Mutating a nanobody against an archaeal TfoX N-terminal domain-containing protein

Target sequence: MPSGANSLEKVRSVLPEITARKMMGEYLLYMDGILFGGIYDDRLLLKITKASSTMLKEYDSALPYDGGGEMILFSEPYDEELLKKVVMAMVPELRK

Starting nanobody, numbered sequentially along its chain: EVQLQASGGGFVQPGGSLRLSCAASGYTLSDYSIGWFRQAPGKEREFVSAILSDIDGTTYYADSVKGRFTISRDNSKNTVYLQMNSLRAEDTATYYCAPAKGAGTSDDSDEYGYWGQGTQVTVSS

This is the structural model for those sequences.
Amino acid sequence: MPSGANSLEKVRSVLPEITARKMMGEYLLYMDGILFGGIYDDRLLLKITKASSTMLKEYDSALPYDGGGEMILFSEPYDEELLKKVVMAMVPELRK
Amino acid sequence: EVQLQASGGGFVQPGGSLRLSCAASGYTLSDYSIGWFRQAPGKEREFVSAILSDIDGTTYYADSVKGRFTISRDNSKNTVYLQMNSLRAEDTATYYCAPAKGAGTSDDSDEYGYWGQGTQVTVSS
Repeated sequence: MPSGANSLEKVRSVLPEITARKMMGEYLLYMDGILFGGIYDDRLLLKITKASSTMLKEYDSALPYDGGGEMILFSEPYDEELLKKVVMAMVPELRK
Repeated sequence: EVQLQASGGGFVQPGGSLRLSCAASGYTLSDYSIGWFRQAPGKEREFVSAILSDIDGTTYYADSVKGRFTISRDNSKNTVYLQMNSLRAEDTATYYCAPAKGAGTSDDSDEYGYWGQGTQVTVSS
């Protein structure tokens, strides 16, 4: 299902440095050129890494789409300080 | 600037298979997100598939090809492949590959640069 620009703006308000690219009506999210997650069906999903799995133990998992890999659902209302911390911790882990 | 050349097209009957190749010389292709697009006469160029440059090699497919096409990358050959199975008449098009501009990728052809000549795929009985 497509994601709306309002969902992207909510994430940008917390993470103003991200770059977003539209893919099949959804958004791919990059920090420092590193893909860390996306917005799928208006849901913020983060890649599973050592940092995200550790810092987000209480968050549910979800699939971005049928056949996609499991991700962590960062549910609203956003804990803004946690989101900032987890994304910054994830970036070095996802760098090639 | 990176320029890519698609090859491997041909004539095939419905239900058949083809593998397209996307290669460049003088550049490390794995540093780029690579997209496949196609265009039939009189139609707009449409997104087919992409393989991203992230550590996981994330892939995306248009709904019309999902389950039938597989994108892959062979770094030892500096080549991206598009394996096309269960081909249908509506898959007939010129297929192009291109690198994404900048850090990300999308299904928008304007986010890709430096289109080479494509390779023709014709699916007919």

All structures and binding changes here are computational predictions, not observations.

1. Does S30L/L52Y/I55P/S106D bring stronger binding than the starting nanobody, our first baseline? No, predicted binding weakens. In the baseline, I55 rests against target L94, while L52 only grazes target L28, Y30 and L35. Proline may distort CDR2 and tyrosine may crowd it, but the mutant has no reliable pose to confirm either.

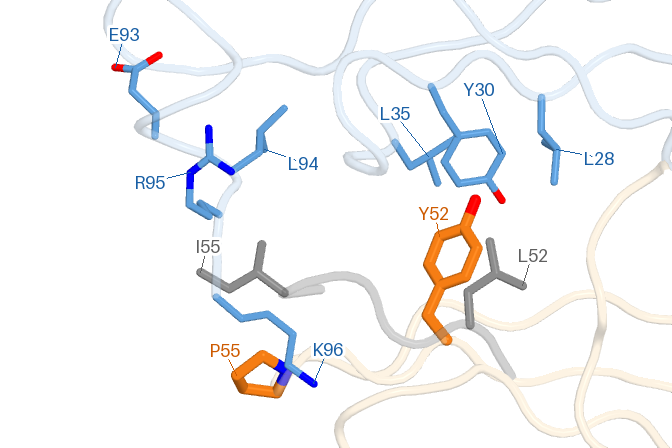
L52Y/I55P overlaid on the baseline near target Y30 and L94, with old side chains gray, new ones orange and target residues blue. Only one of the repeated predictions is pictured each time, with dashes for its possible hydrogen bonds; the discussion ignores those that don't recur across predictions.

2. Good or bad for binding: S53A/I55V/A103E? Bad, the model predicts. Valine shortens the side chain that meets target L94, and glutamate brings a charge near target Y30 and G33. Either could cost nonpolar contact, though the new arrangement is uncertain.

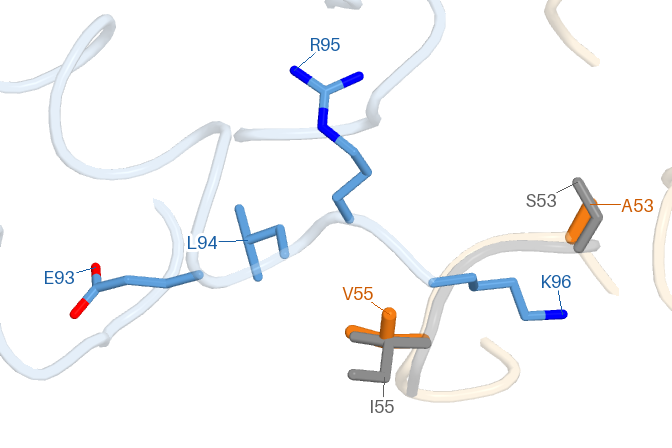
S53A/I55V beside target L94 and K96.

3. Would you keep S30E/S53N/D56S/E111G or drop it? Drop it; predicted binding suffers. The baseline has salt bridges from D56 to target K47 and from E111 to target R21. Neither serine nor glycine can form one, which plausibly contributes to the loss.

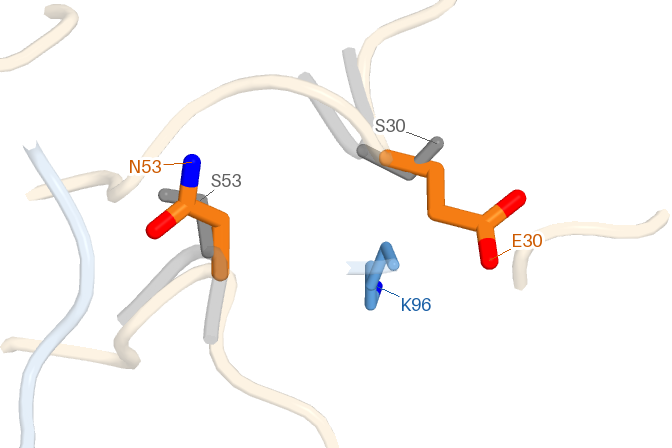
S30E/S53N beside target K96.

4. Does S53A/I55V/A103I/G104P bind more strongly than the baseline? No, computed binding weakens. Binder A103 and G104 both skim target Y30. A larger side chain followed by a rigid proline may reshape this part of CDR3, but no dependable complex emerges.

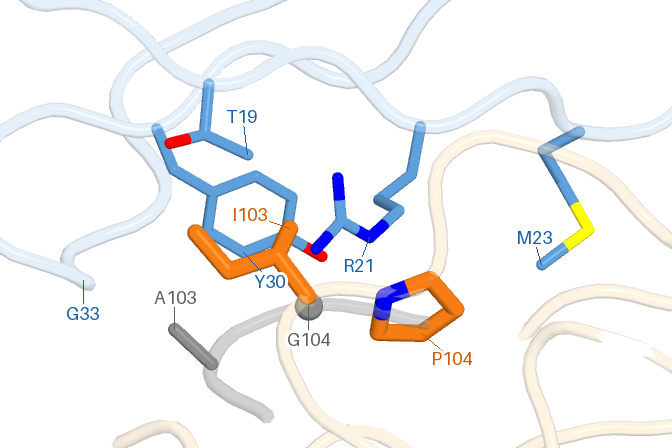
A103I/G104P overlaid on the baseline near target R21, Y30 and G33.

5. Good or bad for binding: D56N/G104A/E111D? Bad, by prediction. Asparagine removes the charge facing target K47, aspartate shortens the reach toward target R21, and alanine restricts the backbone. Even such conservative mutations may upset charge pairing and loop shape.

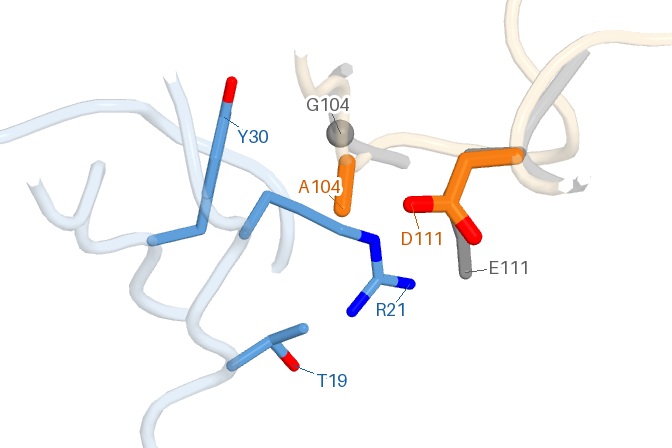
G104A/E111D overlaid on the baseline near target R21 and Y30.

6. Would you keep S30G/L52E/D54N/T105V or drop it? Keep it; predicted binding improves, and this becomes the baseline. Where leucine made only glancing contact, E52 lies against target Y30 and hydrogen-bonds to it. V105 retains its backbone bond to target Y30 and, with a methyl replacing threonine's hydroxyl, adds packing against target M23. Binder A103 and S106 also gain hydrogen bonds to target R21 and K22, respectively. Together these gains apparently outweigh the losses, which include D54's salt bridge to target K47, packing on target L94 and hydrogen bonds to target Y40 and K96.

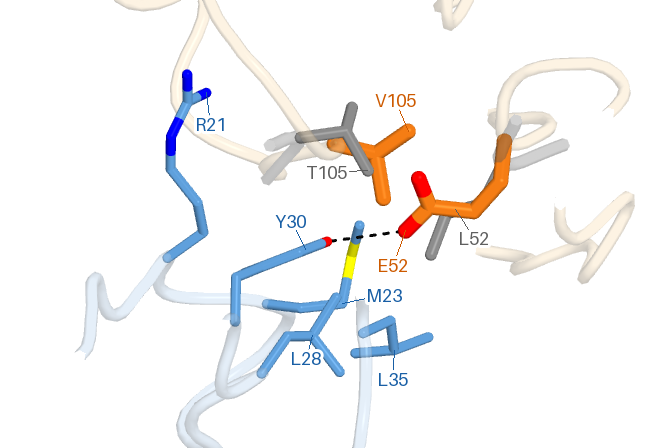
L52E/T105V beside target M23, Y30 and L35.

7. Does E52D/G104A/D107G/E111K strengthen binding over the baseline? No, modelled binding weakens sharply, with no trustworthy pose. Aspartate may fall short of target Y30, glycine removes the side chain lying against target M23 and M24, and lysine could repel target R21.

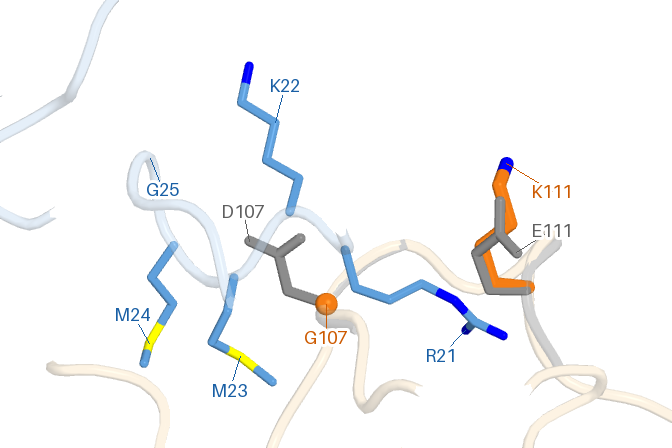
D107G/E111K overlaid on the baseline near target R21, M23 and M24.

8. Good or bad for binding: D56S/G104V/S106R? Very bad, the model says. Serine gives up the salt bridge to target K47. Valine and arginine add bulk where S106 bonds to the backbone of target K22, perhaps pushing CDR3 off that strand.

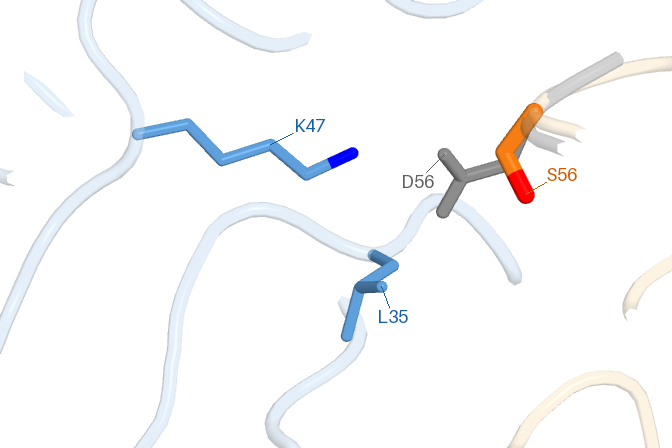
D56S overlaid on the baseline near target L35 and K47.

9. Would you keep I55F/D56R/T58I/G102E or drop it? Drop it; predicted binding suffers badly. Of the four original residues, only D56 makes a firm contact, its bridge to target K47. Arginine puts like charges together there, a plausible cause that this mutant cannot isolate.

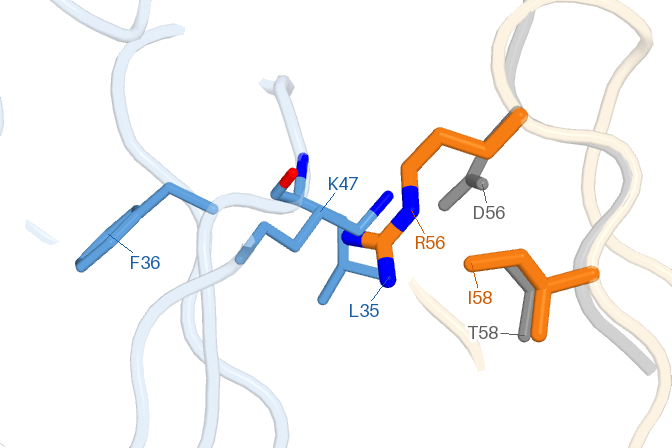
D56R/T58I overlaid on the baseline near target L35 and K47.

10. Does S53N/G57D/A103V bind more strongly than the baseline? Yes, far stronger binding is predicted, making it the new baseline. V103 keeps alanine's backbone bond to target R21 and contact with target G33, and its branched side chain now packs against target Y30. N53 and D57, at positions previously out of contact, merely brush target K96. Elsewhere, G30 bonds to target K96, I55 regains target L94, and T58 settles against target L35. Better nonpolar packing probably helps, although no single mutation can take the credit.

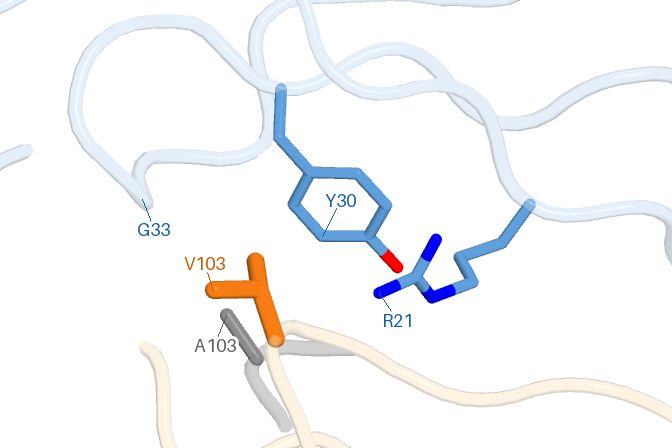
A103V beside target R21, Y30 and G33.

11. Good or bad for binding: D57L/V103I/S106W? Very bad, by computation. Isoleucine enlarges a side chain already fitted against target Y30 and G33, while tryptophan replaces the small serine bonded to target K22. Crowding seems plausible, but the new contacts are unresolved.

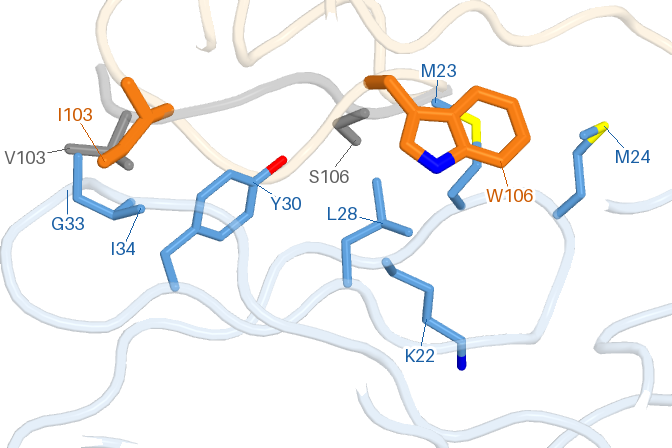
V103I/S106W overlaid on the baseline near target K22, Y30 and G33.

12. Would you keep G30R/D57T/S106G or drop it? Drop it; predicted binding falls steeply. Binder R30 loses glycine's backbone bond to target K96, and T57 makes no lasting contact. G106, lacking serine's hydroxyl, loses the bond to the backbone of target K22. New packing between V103 and target T19 apparently cannot compensate.

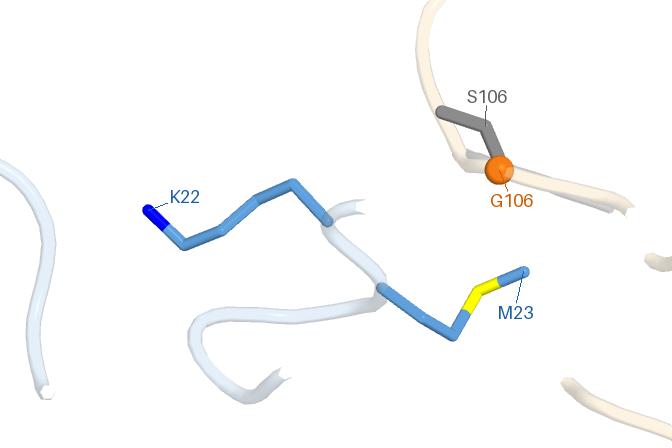
S106G beside target K22 and M23.

13. Does I55A/D56Y/V103I strengthen binding over the baseline? No, much weaker binding is expected. Alanine offers target L94 less surface, tyrosine cannot form the salt bridge to target K47, and isoleucine may fit poorly against target Y30. Any of these could contribute.

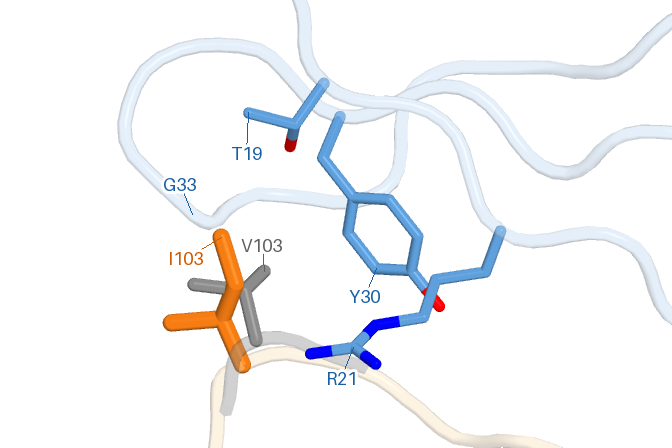
V103I beside target R21, Y30 and G33.

14. Good or bad for binding: E52R/I55L/V103L? Very bad, the model predicts. Baseline E52 bonds to target Y30 and also lies against target L35; arginine is longer and oppositely charged. The two leucines stay nonpolar but branch differently, possibly spoiling the fit against target L94 and Y30.

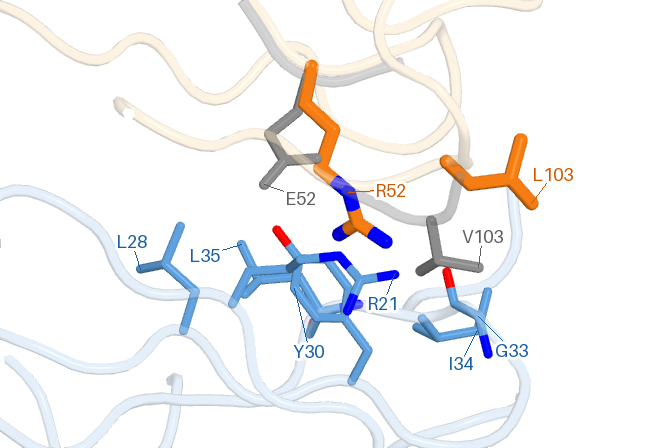
E52R/V103L overlaid on the baseline near target Y30, G33 and L35.

15. Would you keep G30Y/D56K/V103Y/D107V or drop it? Drop it; computed binding suffers greatly, and no convincing pose appears. Lysine likely repels target K47, tyrosine at 103 may crowd target G33, and valine cannot reproduce D107's side-chain bond to the backbone of target M24.

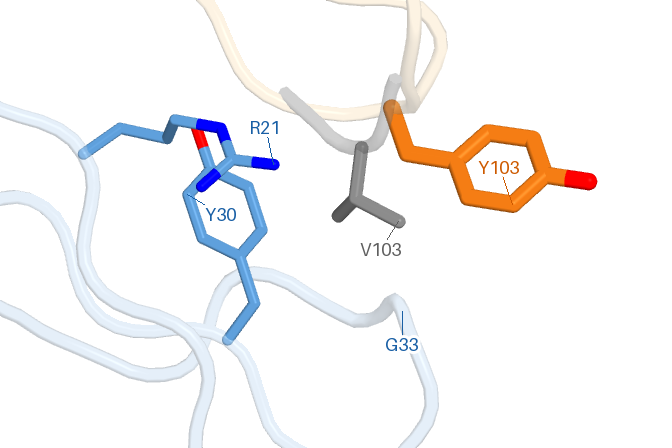
V103Y overlaid on the baseline near target R21, Y30 and G33.

16. Does E52F/V105Y/D107F bind more strongly than the baseline? No, predicted binding is far weaker. Aromatic rings might seem suited to the nonpolar surface around target M23. However, the phenylalanines forfeit side-chain hydrogen bonds to target Y30 and M24, and tyrosine may not fit in V105's space.

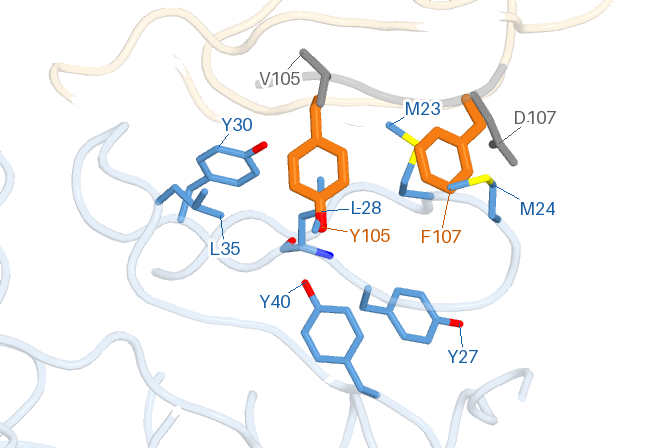
V105Y/D107F overlaid on the baseline near target M23, M24 and Y30.

17. Good or bad for binding: E52L/N54E/S109D? Very bad, by prediction. Restoring leucine removes E52's hydrogen bond to target Y30. Since N54 touches the target only lightly and S109 has no stable contact, that bond is the leading suspect, though the two added charges may also matter.

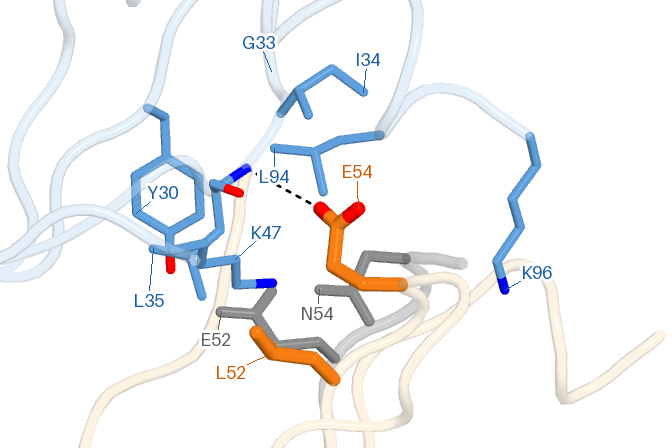
E52L/N54E beside target Y30, L35 and K47.

18. Would you keep D56R/V103F/V105A/S106G or drop it? Drop it; modelled binding deteriorates severely. The mutations reverse the charge facing target K47, add bulk near target G33, trim the side chain against target M23 and remove the hydroxyl bonded to target K22. Their effects cannot be separated.

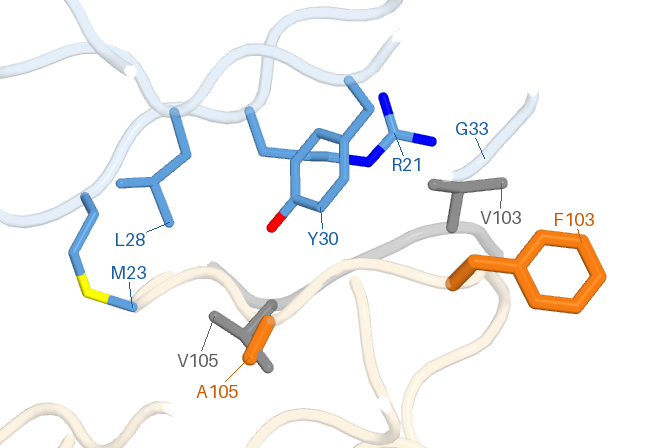
V103F/V105A overlaid on the baseline near target M23, Y30 and G33.

The best design is mutant 10, which carries S30G/L52E/S53N/D54N/G57D/A103V/T105V and is predicted to bind far better than the starting nanobody.

Its sequence: EVQLQASGGGFVQPGGSLRLSCAASGYTLGDYSIGWFRQAPGKEREFVSAIENNIDDTTYYADSVKGRFTISRDNSKNTVYLQMNSLRAEDTATYYCAPAKGVGVSDDSDEYGYWGQGTQVTVSS

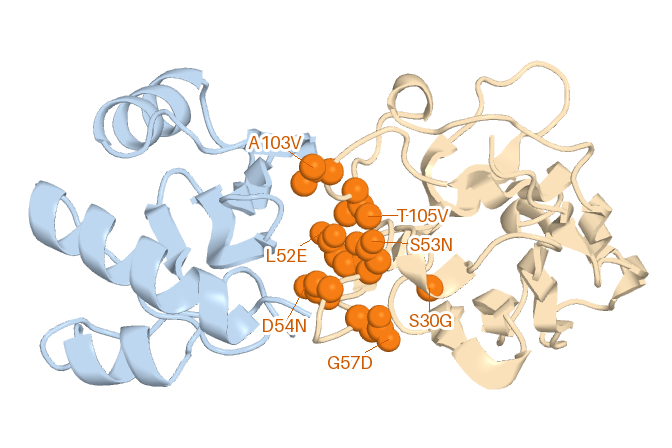
The final complex, with the target pale blue, the binder pale orange and side chains that differ from the start as orange spheres.

The predictions favor a binder that covers the target's strands with compact nonpolar side chains and well-placed hydrogen bonds. In CDR3, that means valine at 103 against target Y30 and G33, and valine at 105 against target M23, each also bonding through its backbone. Next to them, the short polar side chains of S106 and D107 reach the backbone of target K22 and M24.

In CDR2, they favor glutamate at 52 for target Y30, isoleucine at 55 for target L94, aspartate at 56 for target K47 and threonine at 58 for target L35. Binder G30 adds a backbone bond to target K96. Framework F47 and Y60, never mutated here, supply aromatic surface around target M23.

The predictions argue against neutralizing or reversing D56, removing the hydrogen-bonding groups at 52, 106 and 107, and going larger than valine at 103 or 105 or larger than glycine at 104. Because every mutant combines several mutations, each preference remains an inference.